# Fitting a nanobody to the loop surface of a Williamsia phosphatase

The surface covered by this binder is built mostly from loops of the target, with short helical stretches at its edges. It is a mixed patch: leucine, tyrosine, proline and methionine offer greasy and aromatic contact, histidines and exposed backbone offer hydrogen bonds, and a few aspartic and glutamic acids add negative charge. The target is a protein-tyrosine-phosphatase from Williamsia, an enzyme that removes phosphate from tyrosine, and the sequence shown may be only one domain of it. The binder is a nanobody, a single antibody domain that makes contact through three loops (CDR1 to CDR3) and part of its framework.

No experiment stands behind this account: the structures and the binding outcomes are all computational predictions.

Target sequence: MSAPVVPTRILFVCTGNICRSPMAQYFLADRLGAGFSVTSAGTAALTDYPMHVQTERVLRERGIGSVDDFRARYLTADLVAGSDLVIGLSREHRDHATAAAPMSWRRVVTLRELDTYIAGGGALTSTPQIAADRNRDDLDIADPMHQPPVAFDTLAAELDPLIDRLAGWLRG

Starting binder sequence: QVQLQESGGGLVQAGGSLRLSCAASGSSSNLRVPGWYRQAPGKQREFVAISFDEDIKYAGSVKGRFTISRDNAKNTVYLQMNSLEPEDTAVYYCNVYADKKQYWGQGTQVTVSA

Computed backbone of the complex, before any changes:
Amino acid sequence: MSAPVVPTRILFVCTGNICRSPMAQYFLADRLGAGFSVTSAGTAALTDYPMHVQTERVLRERGIGSVDDFRARYLTADLVAGSDLVIGLSREHRDHATAAAPMSWRRVVTLRELDTYIAGGGALTSTPQIAADRNRDDLDIADPMHQPPVAFDTLAAELDPLIDRLAGWLRG
Amino acid sequence: QVQLQESGGGLVQAGGSLRLSCAASGSSSNLRVPGWYRQAPGKQREFVAISFDEDIKYAGSVKGRFTISRDNAKNTVYLQMNSLEPEDTAVYYCNVYADKKQYWGQGTQVTVSA
């Protein structure tokens, strides 16, 4: 049995890579600091777009700077394979990432099912074994695209406790 | 499928103006997240203006000089470029997002002479 792999390369996945996954990426990176690589990609990305202006607003209001260099990009098999943990914001994102790199399936989860694993005392690993039903529709984090600015504040409030627990878990 | 046709490029002297147009057609012609990008010789492509519904983002280098707008009746997005500078010389591309896919125009050349 090989030594346990501590995940340090974290990839968030959503659809467009301008709303949900950039917010999660910057929230987690801000909490973790050096020693981790936190990135994101989209299953149907608006390639080369900056993040959504409301995502940018939320990040800046929280003192998270250096957001101007972000550019949306397509999820690829290489990105999945090069990550220790791949975190979809929904079941669709998880399933798309798994289909892109099937050999990596053990490292691909939704954020909410990972949170349940962490809350249940799950050990720090790149291959968390998800015991709960993986098809629950409450595993999906809603897309704020085309919604009023308050939807992005709602997204941020939903992400805060999830990313807090994830960061704590990753630091051990 | 969305098809994009760009027009309005050309040669203009510094300080001048041009208006670029991007007409969308096809089975999904609703313009979602329309944007303008440009690529100067020897440089990477960069965004110029993007419309996120009611929120508009401009690149810092063009803010106050360029304006993105749209005409829903014509399914067309525009880029009004005023106070043009030689650094604005580039191929300009429009981009729209529809039905989970990006569509790019063929590009139109803008050349600004000193």
């Amino acid at each position: 049995m090989s030594a346990p792999v501590v995940p340090t390369r974290i990839l968030f996945v959503c659809t467009g890579n301008i709303c949900r996954s950039p917010m999660a990426q910057y929230f987690l990176a801000d909490r973790l600091g050096a020693g981790f690589s936190v990135t994101s990609a989209g299953t149907a990305a608006l390639t080369d777009y900056p993040m959504h202006v409301q995502t940018e607003r939320v990040l800046r209001e929280r003192g998270i700077g250096s957001v101007d260099d972000f550019r949306a990009r397509y999820l690829t098999a290489d990105l999945v394979a090069g990550s220790d943990l791949v975190i979809g914001l929904s079941r669709e994102h998880r399933d798309h990432a798994t289909a892109a790199a099937p050999m990596s399936w053990r490292r691909v989860v939704t954020l909410r099912e990972l949170d349940t694993y962490i809350a249940g005392g799950g050990a720090l690993t790149s291959t968390p074994q998800i015991a709960a039903d993986r098809n629950r529709d409450d595993l999906d984090i809603a897309d704020p695209m085309h919604q009023p600015p308050v939807a992005f504040d709602t997204l941020a409030a939903e992400l805060d406790p999830l990313i807090d627990r994830l960061a704590g878990w990753l630091r051990g | 499928q969305v098809q994009l046709q760009e027009s309005g490029g050309g040669l203009v002297q510094a300080g001048g103006s041009l208006r670029l147009s991007c007409a969308a057609s096809g089975s999904s012609s609703n313009l979602r997240v329309p944007g303008w990008y440009r690529q100067a010789p020897g440089k990477q492509r960069e965004f110029v203006a993007i419309s996120f519904d009611e929120d508009i983002k401009y690149a810092g280098s063009v803010k106050g000089r360029f304006t993105i707008s749209r005409d829903n009746a014509k399914n067309t997005v525009y880029l009004q470029m005023n106070s043009l500078e030689p650094e604005d010389t580039a191929v300009y591309y429009c981009n729209v997002y529809a039905d989970k896919k990006q569509y790019w125009g063929q590009g139109t050349q803008v050349t600004v002479s000193a």

Residues are numbered sequentially along each chain, not by an antibody scheme.

In the starting model, the target's Tyr49 sat near the center, touched by the binder's Val33, Tyr37, Ile50 and Asn95. On one side, the binder's CDR2 residues Phe52, Asp55 and Lys57 gathered around the target's Val53. On the other, its CDR3 residues Tyr97, Lys100 and Gln102 lay along the target's stretch from Ala44 to Thr47. Each variant below changed the parent, meaning the best design so far.

## 1. Glutamine 102 to glutamic acid

Relative to the parent, swapping glutamine 102 to glutamic acid in CDR3 seemed, in the predictions, to strongly disfavor complex formation, so the parent was kept. Gln102 had packed on the target's Leu46 and Thr47 and hydrogen-bonded to Thr47, including its backbone. The model placed Glu102 too uncertainly to read its contacts. The two side chains are similar in size, so the likely problem was a negative charge where a neutral amide had served.

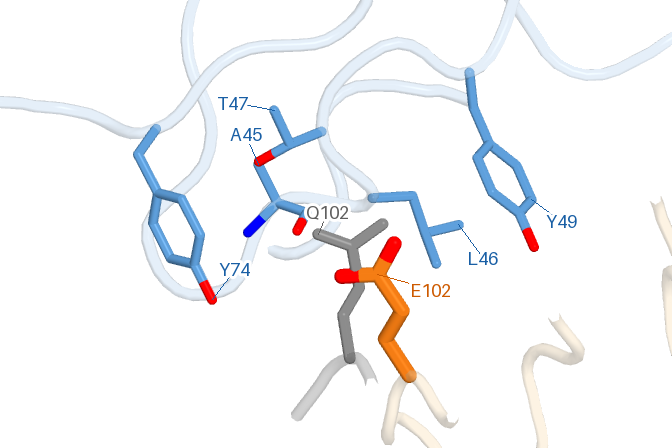
Close-up of glutamine 102 (gray) to glutamic acid (orange), with target residues (blue) including Leu46, Thr47 and Tyr49. Throughout, dashed lines are the polar contacts of just the one model drawn; some don't hold up in repeat predictions, and the text doesn't count them.

## 2. Aspartic acid 55 to glutamic acid, with alanine 98 to valine

In the computational screen, the pair aspartic acid 55 to glutamic acid (CDR2) and alanine 98 to valine (CDR3) was predicted to strengthen binding by a large margin, and this variant became the parent. Asp55 had packed on the target's Val53 and hydrogen-bonded to Gln54. Glu55 kept both contacts and also packed on Gln54, plausibly because it carries the same charge on a longer side chain. Residue 98 had no steady target contact before or after, while the binder's Lys100 newly packed on the target's Thr15. The swaps were made together, so the gain cannot be assigned to either.

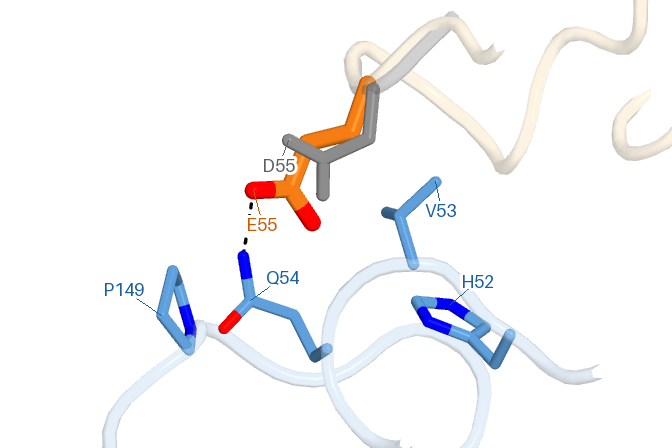
Close-up of aspartic acid 55 to glutamic acid, with the target's His52, Val53, Gln54 and Pro149.

## 3. Phenylalanine 52 to leucine, with isoleucine 56 to methionine

Phenylalanine 52 to leucine and isoleucine 56 to methionine, both in CDR2, were evaluated together. This binder was predicted to bind far more weakly than the parent, which stayed in place. Phe52 had packed on the target's Ile18, Tyr49, His52 and Val53, whereas Ile56 had only grazed Val53. Neither new side chain was placed with confidence. Losing the aromatic ring at 52 may have mattered more, given its wider contacts, but the pair does not prove it.

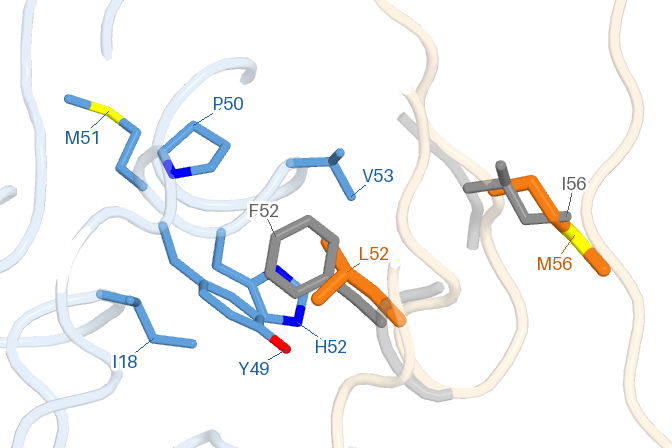
Close-up of phenylalanine 52 to leucine and isoleucine 56 to methionine, laid onto the earlier design's pose, with target residues including Ile18, Tyr49, His52 and Val53.

## 4. Phenylalanine 52 to valine, with aspartic acid 53 to glutamic acid

Predicted binding of the target after phenylalanine 52 to valine and aspartic acid 53 to glutamic acid deteriorated sharply, and the variant was not carried forward. Phe52 had filled the space among the target's Ile18, Tyr49, His52 and Val53, and Asp53 had packed on and hydrogen-bonded to His146. The new contacts could not be read from an uncertain model. Valine is much smaller than phenylalanine and probably covered less of that surface; the part played by the longer acid at 53 remains open.

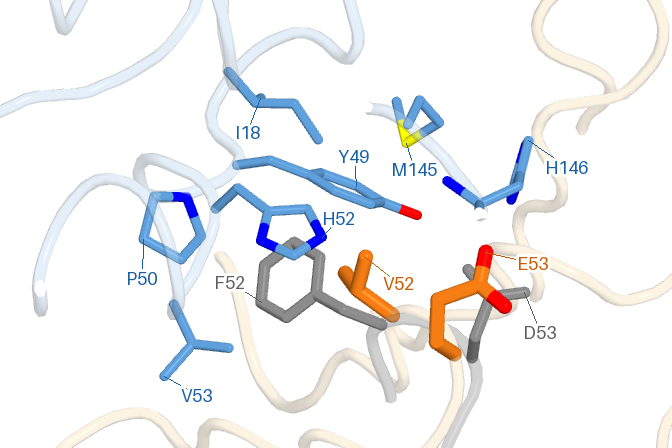
Close-up of phenylalanine 52 to valine and aspartic acid 53 to glutamic acid, with target residues including Ile18, Tyr49, Val53 and His146.

## 5. Aspartic acid 53 to histidine, with glutamine 102 to phenylalanine

Given aspartic acid 53 to histidine and glutamine 102 to phenylalanine, the model expected greatly diminished binding, and the parent was retained. The swaps touched two separate sites: Asp53 against the target's His146, and Gln102 against Leu46 and Thr47, with a hydrogen bond to the backbone of Thr47. Neither replacement settled into a trustworthy position. Phenylalanine cannot make a side-chain hydrogen bond like glutamine's, and histidine lacks the acid's negative charge. Either loss could have contributed.

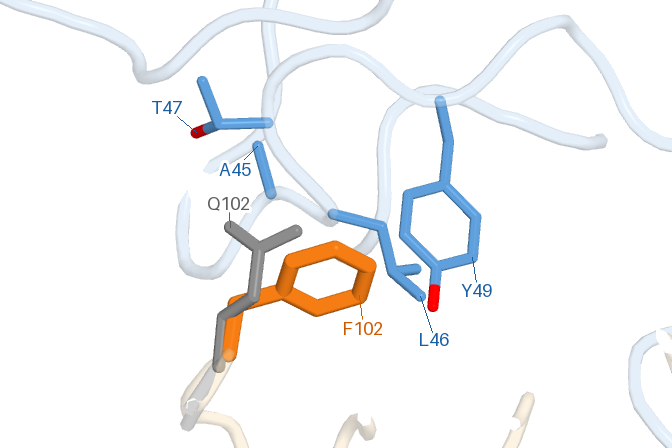
Close-up of glutamine 102 to phenylalanine, laid onto the earlier design's pose, with the target's Ala45, Leu46, Thr47 and Tyr49.

## 6. Valine 33 to isoleucine, with phenylalanine 52 to tyrosine

With valine 33 to isoleucine (CDR1) and phenylalanine 52 to tyrosine introduced into the binder, binding to the target was predicted to weaken greatly, so neither swap was kept. The contacts do not show why. Ile33 still packed on the target's Leu46, Tyr49 and Met145, and its backbone still hydrogen-bonded to Tyr49. Tyr52 kept all the packing of Phe52 and even gained a hydrogen bond to the backbone of the target's Pro50.

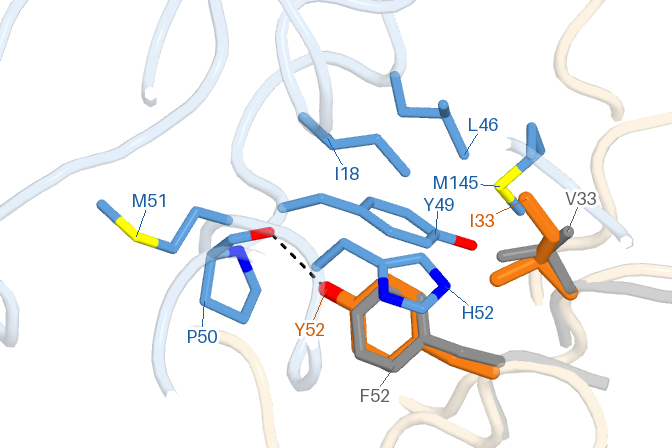
Close-up of valine 33 to isoleucine and phenylalanine 52 to tyrosine, with target residues including Leu46, Tyr49, Pro50 and Met145.

## 7. Glutamic acid 55 to tyrosine

Relative to the parent, glutamic acid 55 to tyrosine seemed, by prediction, to disfavor complex formation with the target by a wide margin, and the parent stood. Glu55 had packed on the target's Val53 and Gln54 and hydrogen-bonded to Gln54. Tyr55 had no reliable placement. The swap exchanged a flexible, negatively charged side chain for a bulky, neutral aromatic one, which probably fitted this spot less well.

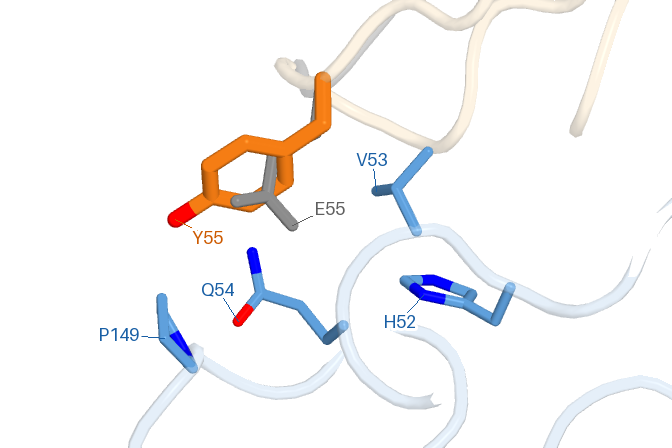
Close-up of glutamic acid 55 to tyrosine, with the target's His52, Val53, Gln54 and Pro149.

## 8. Tyrosine 97 to tryptophan, with lysine 100 to phenylalanine

In the computational screen, tyrosine 97 to tryptophan together with lysine 100 to phenylalanine, both in CDR3, was predicted to weaken binding severely; the parent was unchanged. Tyr97 had packed on the target's Ala44 and Leu46 and hydrogen-bonded to the backbone of Ala44. Lys100 had packed on Thr15 and Ala44 and formed a salt bridge with Glu92. The new poses were not dependable. Phenylalanine has no charge to pair with Glu92, a likely cost, though the larger ring at 97 may also have contributed.

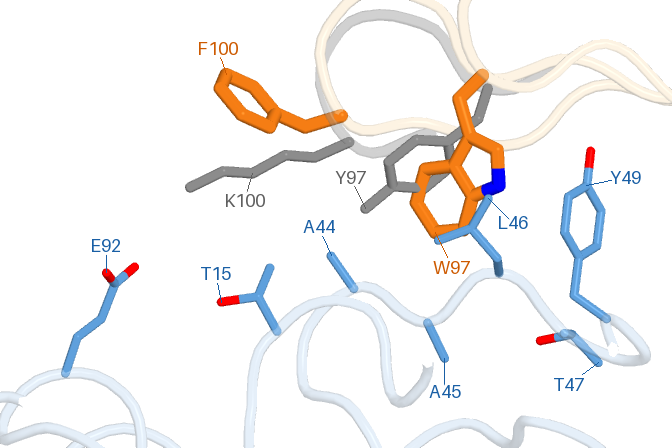
Close-up of tyrosine 97 to tryptophan and lysine 100 to phenylalanine, laid onto the earlier design's pose, with target residues including Thr15, Ala44, Leu46 and Glu92.

## 9. Tyrosine 97 to aspartic acid

Tyrosine 97 to aspartic acid was evaluated alone. This binder was predicted to bind far more weakly than the parent, which was kept. Here the loss belongs to position 97 itself. Tyr97 had combined packing on the target's Ala44 and Leu46 with a hydrogen bond to the backbone of Ala44, and no firm position was found for Asp97. A small, charged side chain is probably a poor replacement for an aromatic one beside alanine and leucine.

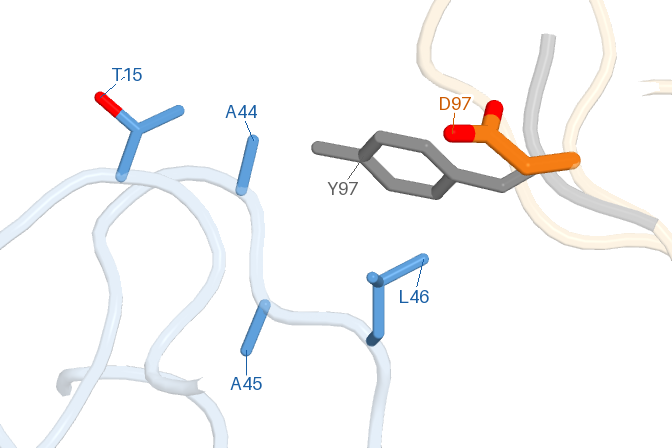
Close-up of tyrosine 97 to aspartic acid, with the target's Thr15, Ala44, Ala45 and Leu46.

## 10. Phenylalanine 52 to tyrosine

Predicted binding of the target by this binder after phenylalanine 52 to tyrosine, now without a partner swap, deteriorated by a large margin, and the parent remained. Phe52 had packed on the target's Ile18, Tyr49, His52 and Val53; this time the pose of Tyr52 was too unsure to interpret. The swap added only a hydroxyl group, so that extra polarity was probably unwelcome in this setting.

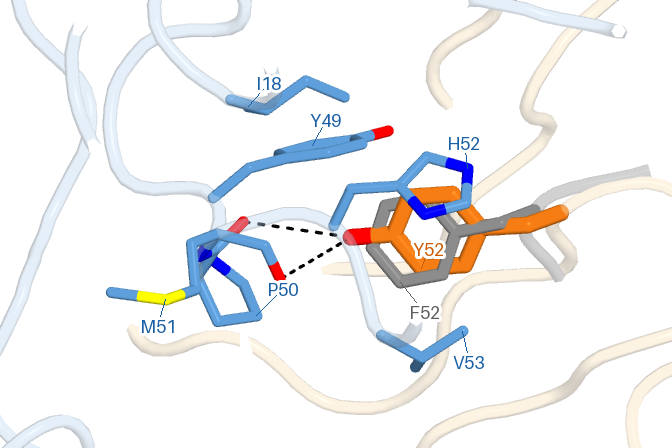
Close-up of phenylalanine 52 to tyrosine, with target residues including Ile18, Tyr49, His52 and Val53.

## 11. Proline 34 to asparagine

Given proline 34 to asparagine in CDR1, the model expected improved binding, by a plain margin, and this variant became the new parent. The contacts do not account for the gain. Residue 34 made only slight contact with the target's Tyr49 before and after, and the neighboring Val33 lost both its packing on Leu46 and its backbone hydrogen bond to Tyr49.

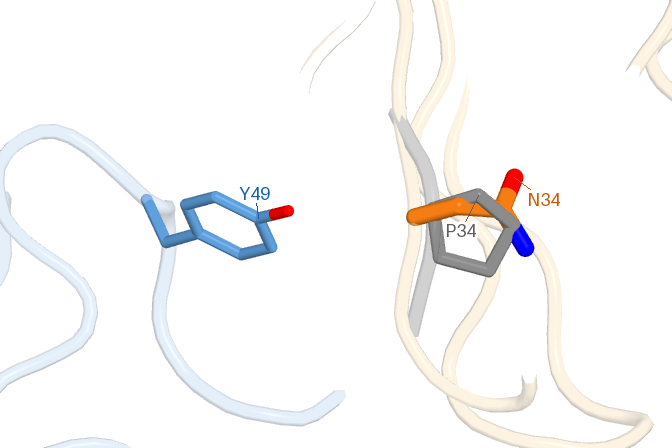
Close-up of proline 34 to asparagine, with the target's Tyr49.

## 12. Asparagine 95 to glycine

With asparagine 95 to glycine introduced into CDR3, binding to the target was predicted to weaken greatly, and the swap was dropped. Asn95 had packed on the target's Tyr49 and hydrogen-bonded to it. Gly95 made only a glancing contact there. Glycine has no side chain to do either job, which likely explains much of the loss.

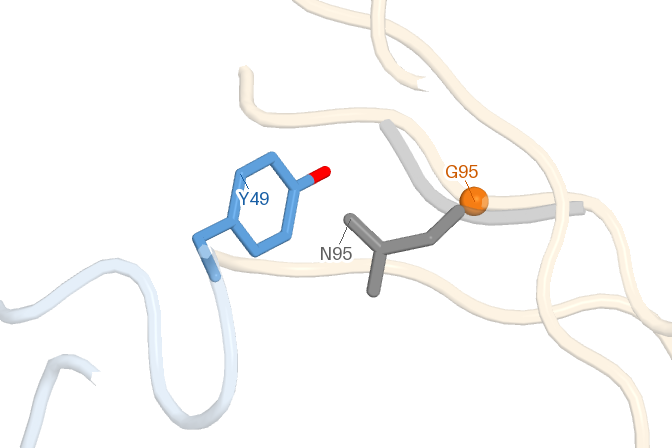
Close-up of asparagine 95 to glycine, with the target's Tyr49.

## 13. Asparagine 95 to methionine, with tyrosine 97 to leucine

Relative to the parent, asparagine 95 to methionine and tyrosine 97 to leucine together seemed, in the model, to strongly disfavor complex formation, so the parent held. Asn95 had packed on and hydrogen-bonded to the target's Tyr49, while Tyr97 had packed on Leu46 and hydrogen-bonded to the backbone of Ala44. The replacements could not be positioned with any certainty. Both are greasy side chains unable to replace those hydrogen bonds, a plausible reason for the shared loss.

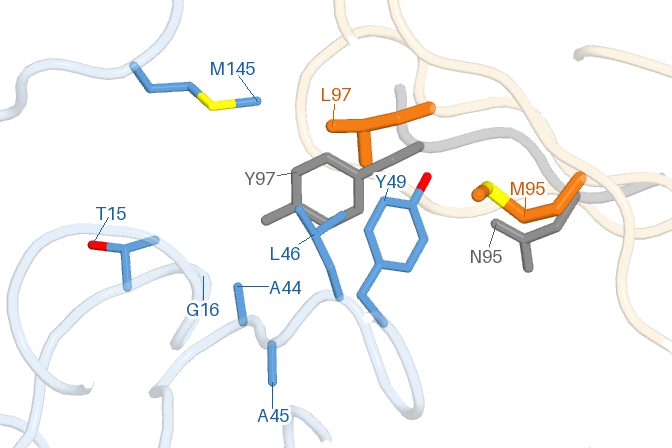
Close-up of asparagine 95 to methionine and tyrosine 97 to leucine, with target residues including Ala44, Leu46 and Tyr49.

## 14. Aspartic acid 53 to phenylalanine, with lysine 57 to tyrosine

In the computational screen, aspartic acid 53 to phenylalanine and lysine 57 to tyrosine, both in CDR2, were predicted to weaken binding by a large margin, leaving the parent as it was. Asp53 had hydrogen-bonded to and packed on the target's His146. Lys57 had packed on Pro50 and Val53 and formed a salt bridge with Glu56. The variant's own contacts were unresolved. Both swaps removed a charge, which probably hurt, but their effects cannot be separated.

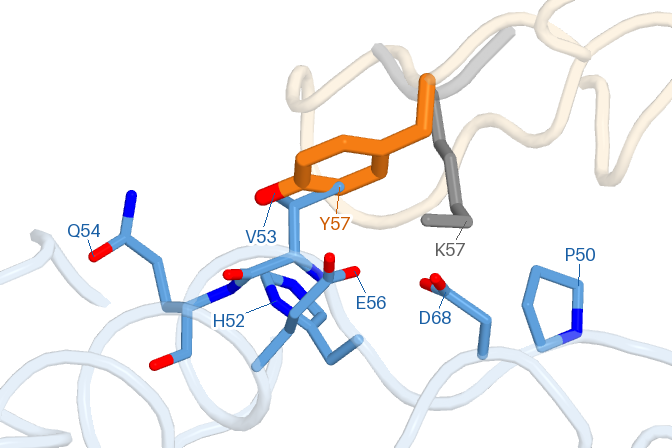
Close-up of lysine 57 to tyrosine, laid onto the earlier design's pose, with target residues including Pro50, Val53 and Glu56.

## 15. Phenylalanine 52 to tyrosine, with tyrosine 97 to isoleucine

Phenylalanine 52 to tyrosine and tyrosine 97 to isoleucine were evaluated as a pair. This binder was predicted to bind far more weakly than the parent, which was retained. Tyr52 kept the packing of Phe52 and added a hydrogen bond to the backbone of the target's Pro50. Ile97 packed on Leu46 and Tyr49 but lost the hydrogen bond to the backbone of Ala44. That loss may have contributed, since isoleucine has no polar group to restore it.

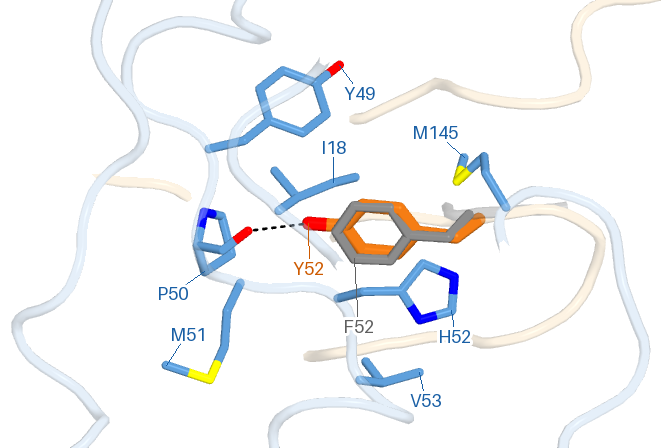
Close-up of phenylalanine 52 to tyrosine, with target residues including Ile18, Tyr49, Pro50 and Val53.

## 16. Serine 29 to glycine

Predicted binding of the target after serine 29 to glycine in CDR1 remained comparable, and the parent was kept. Neither side chain had a steady contact with the target, which probably explains why the swap mattered so little.

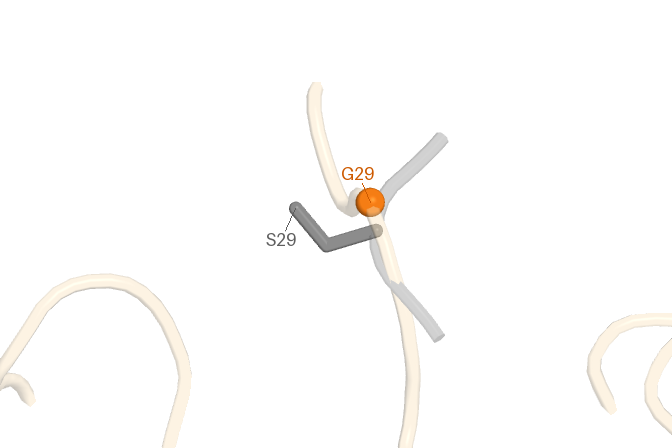
Close-up of serine 29 to glycine, with no target residue close enough to be drawn.

## 17. Tyrosine 58 to leucine

Given tyrosine 58 to leucine in CDR2, the model expected binding to be about the same, and the parent again stood. Despite the change from a polar aromatic side chain to a smaller greasy one, residue 58 had no steady target contact in either form, so a small effect is unsurprising.

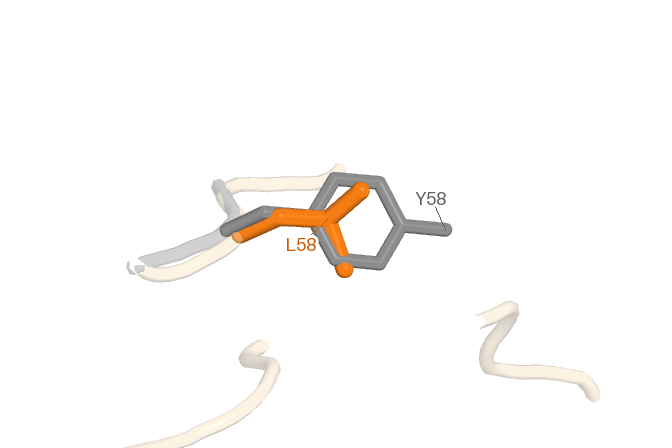
Close-up of tyrosine 58 to leucine, with no target residue close enough to be drawn.

## The best design

The best design was the variant from the eleventh trial, carrying aspartic acid 55 to glutamic acid, alanine 98 to valine and proline 34 to asparagine. It was predicted to bind far better than the starting design, with a confidently modelled interface.

Final binder sequence: QVQLQESGGGLVQAGGSLRLSCAASGSSSNLRVNGWYRQAPGKQREFVAISFDEEIKYAGSVKGRFTISRDNAKNTVYLQMNSLEPEDTAVYYCNVYVDKKQYWGQGTQVTVSA

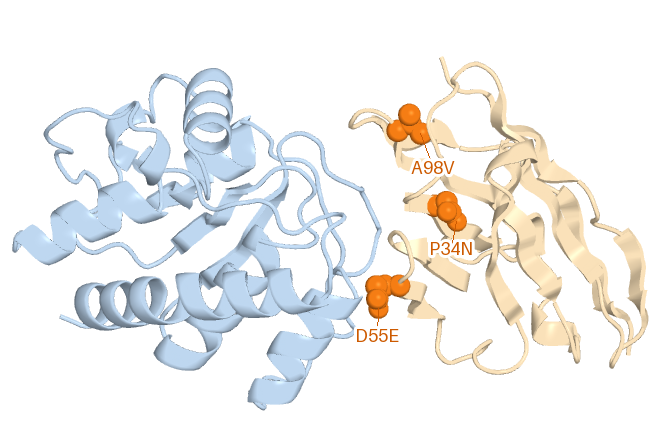
The whole final complex, with the target in pale blue, the binder in pale orange and the side chains that differ from the start as orange spheres.

## What this target wants from a binder

The predictions favor phenylalanine at position 52, against the target's Ile18, Tyr49, His52 and Val53. Tyrosine failed there even alone; leucine and valine failed only in company, so the case against them is less certain. At 97 they favor tyrosine, which joins packing on Leu46 to a hydrogen bond with the backbone of Ala44. Aspartic acid failed there alone, and tryptophan, leucine and isoleucine failed in pairs.

Polar, uncharged side chains are favored at two CDR3 positions: asparagine at 95, facing Tyr49, and glutamine at 102, facing Leu46 and Thr47. Glycine at 95 and glutamic acid at 102 each failed alone. At 55, an acid that reaches Gln54 is favored over tyrosine, and glutamic acid is the better-supported choice, although it arrived together with valine 98.

Keeping Asp53 near His146, Lys57 near Glu56 and Lys100 near Thr15 is the cautious reading, because their replacements were tested only in pairs. The salt bridge from Lys100 to Glu92 was absent from the final interface, so its value is unclear. Asparagine at 34 is favored for reasons the contacts do not reveal, while positions 29 and 58 appear tolerant of the single swap tried at each.

Overall, the predictions advise against trading hydrogen-bonding side chains at the interface for greasy ones, or placing a new negative charge at 97 or 102. They also warn that preserved contacts alone do not guarantee a good outcome, as tyrosine 52 showed.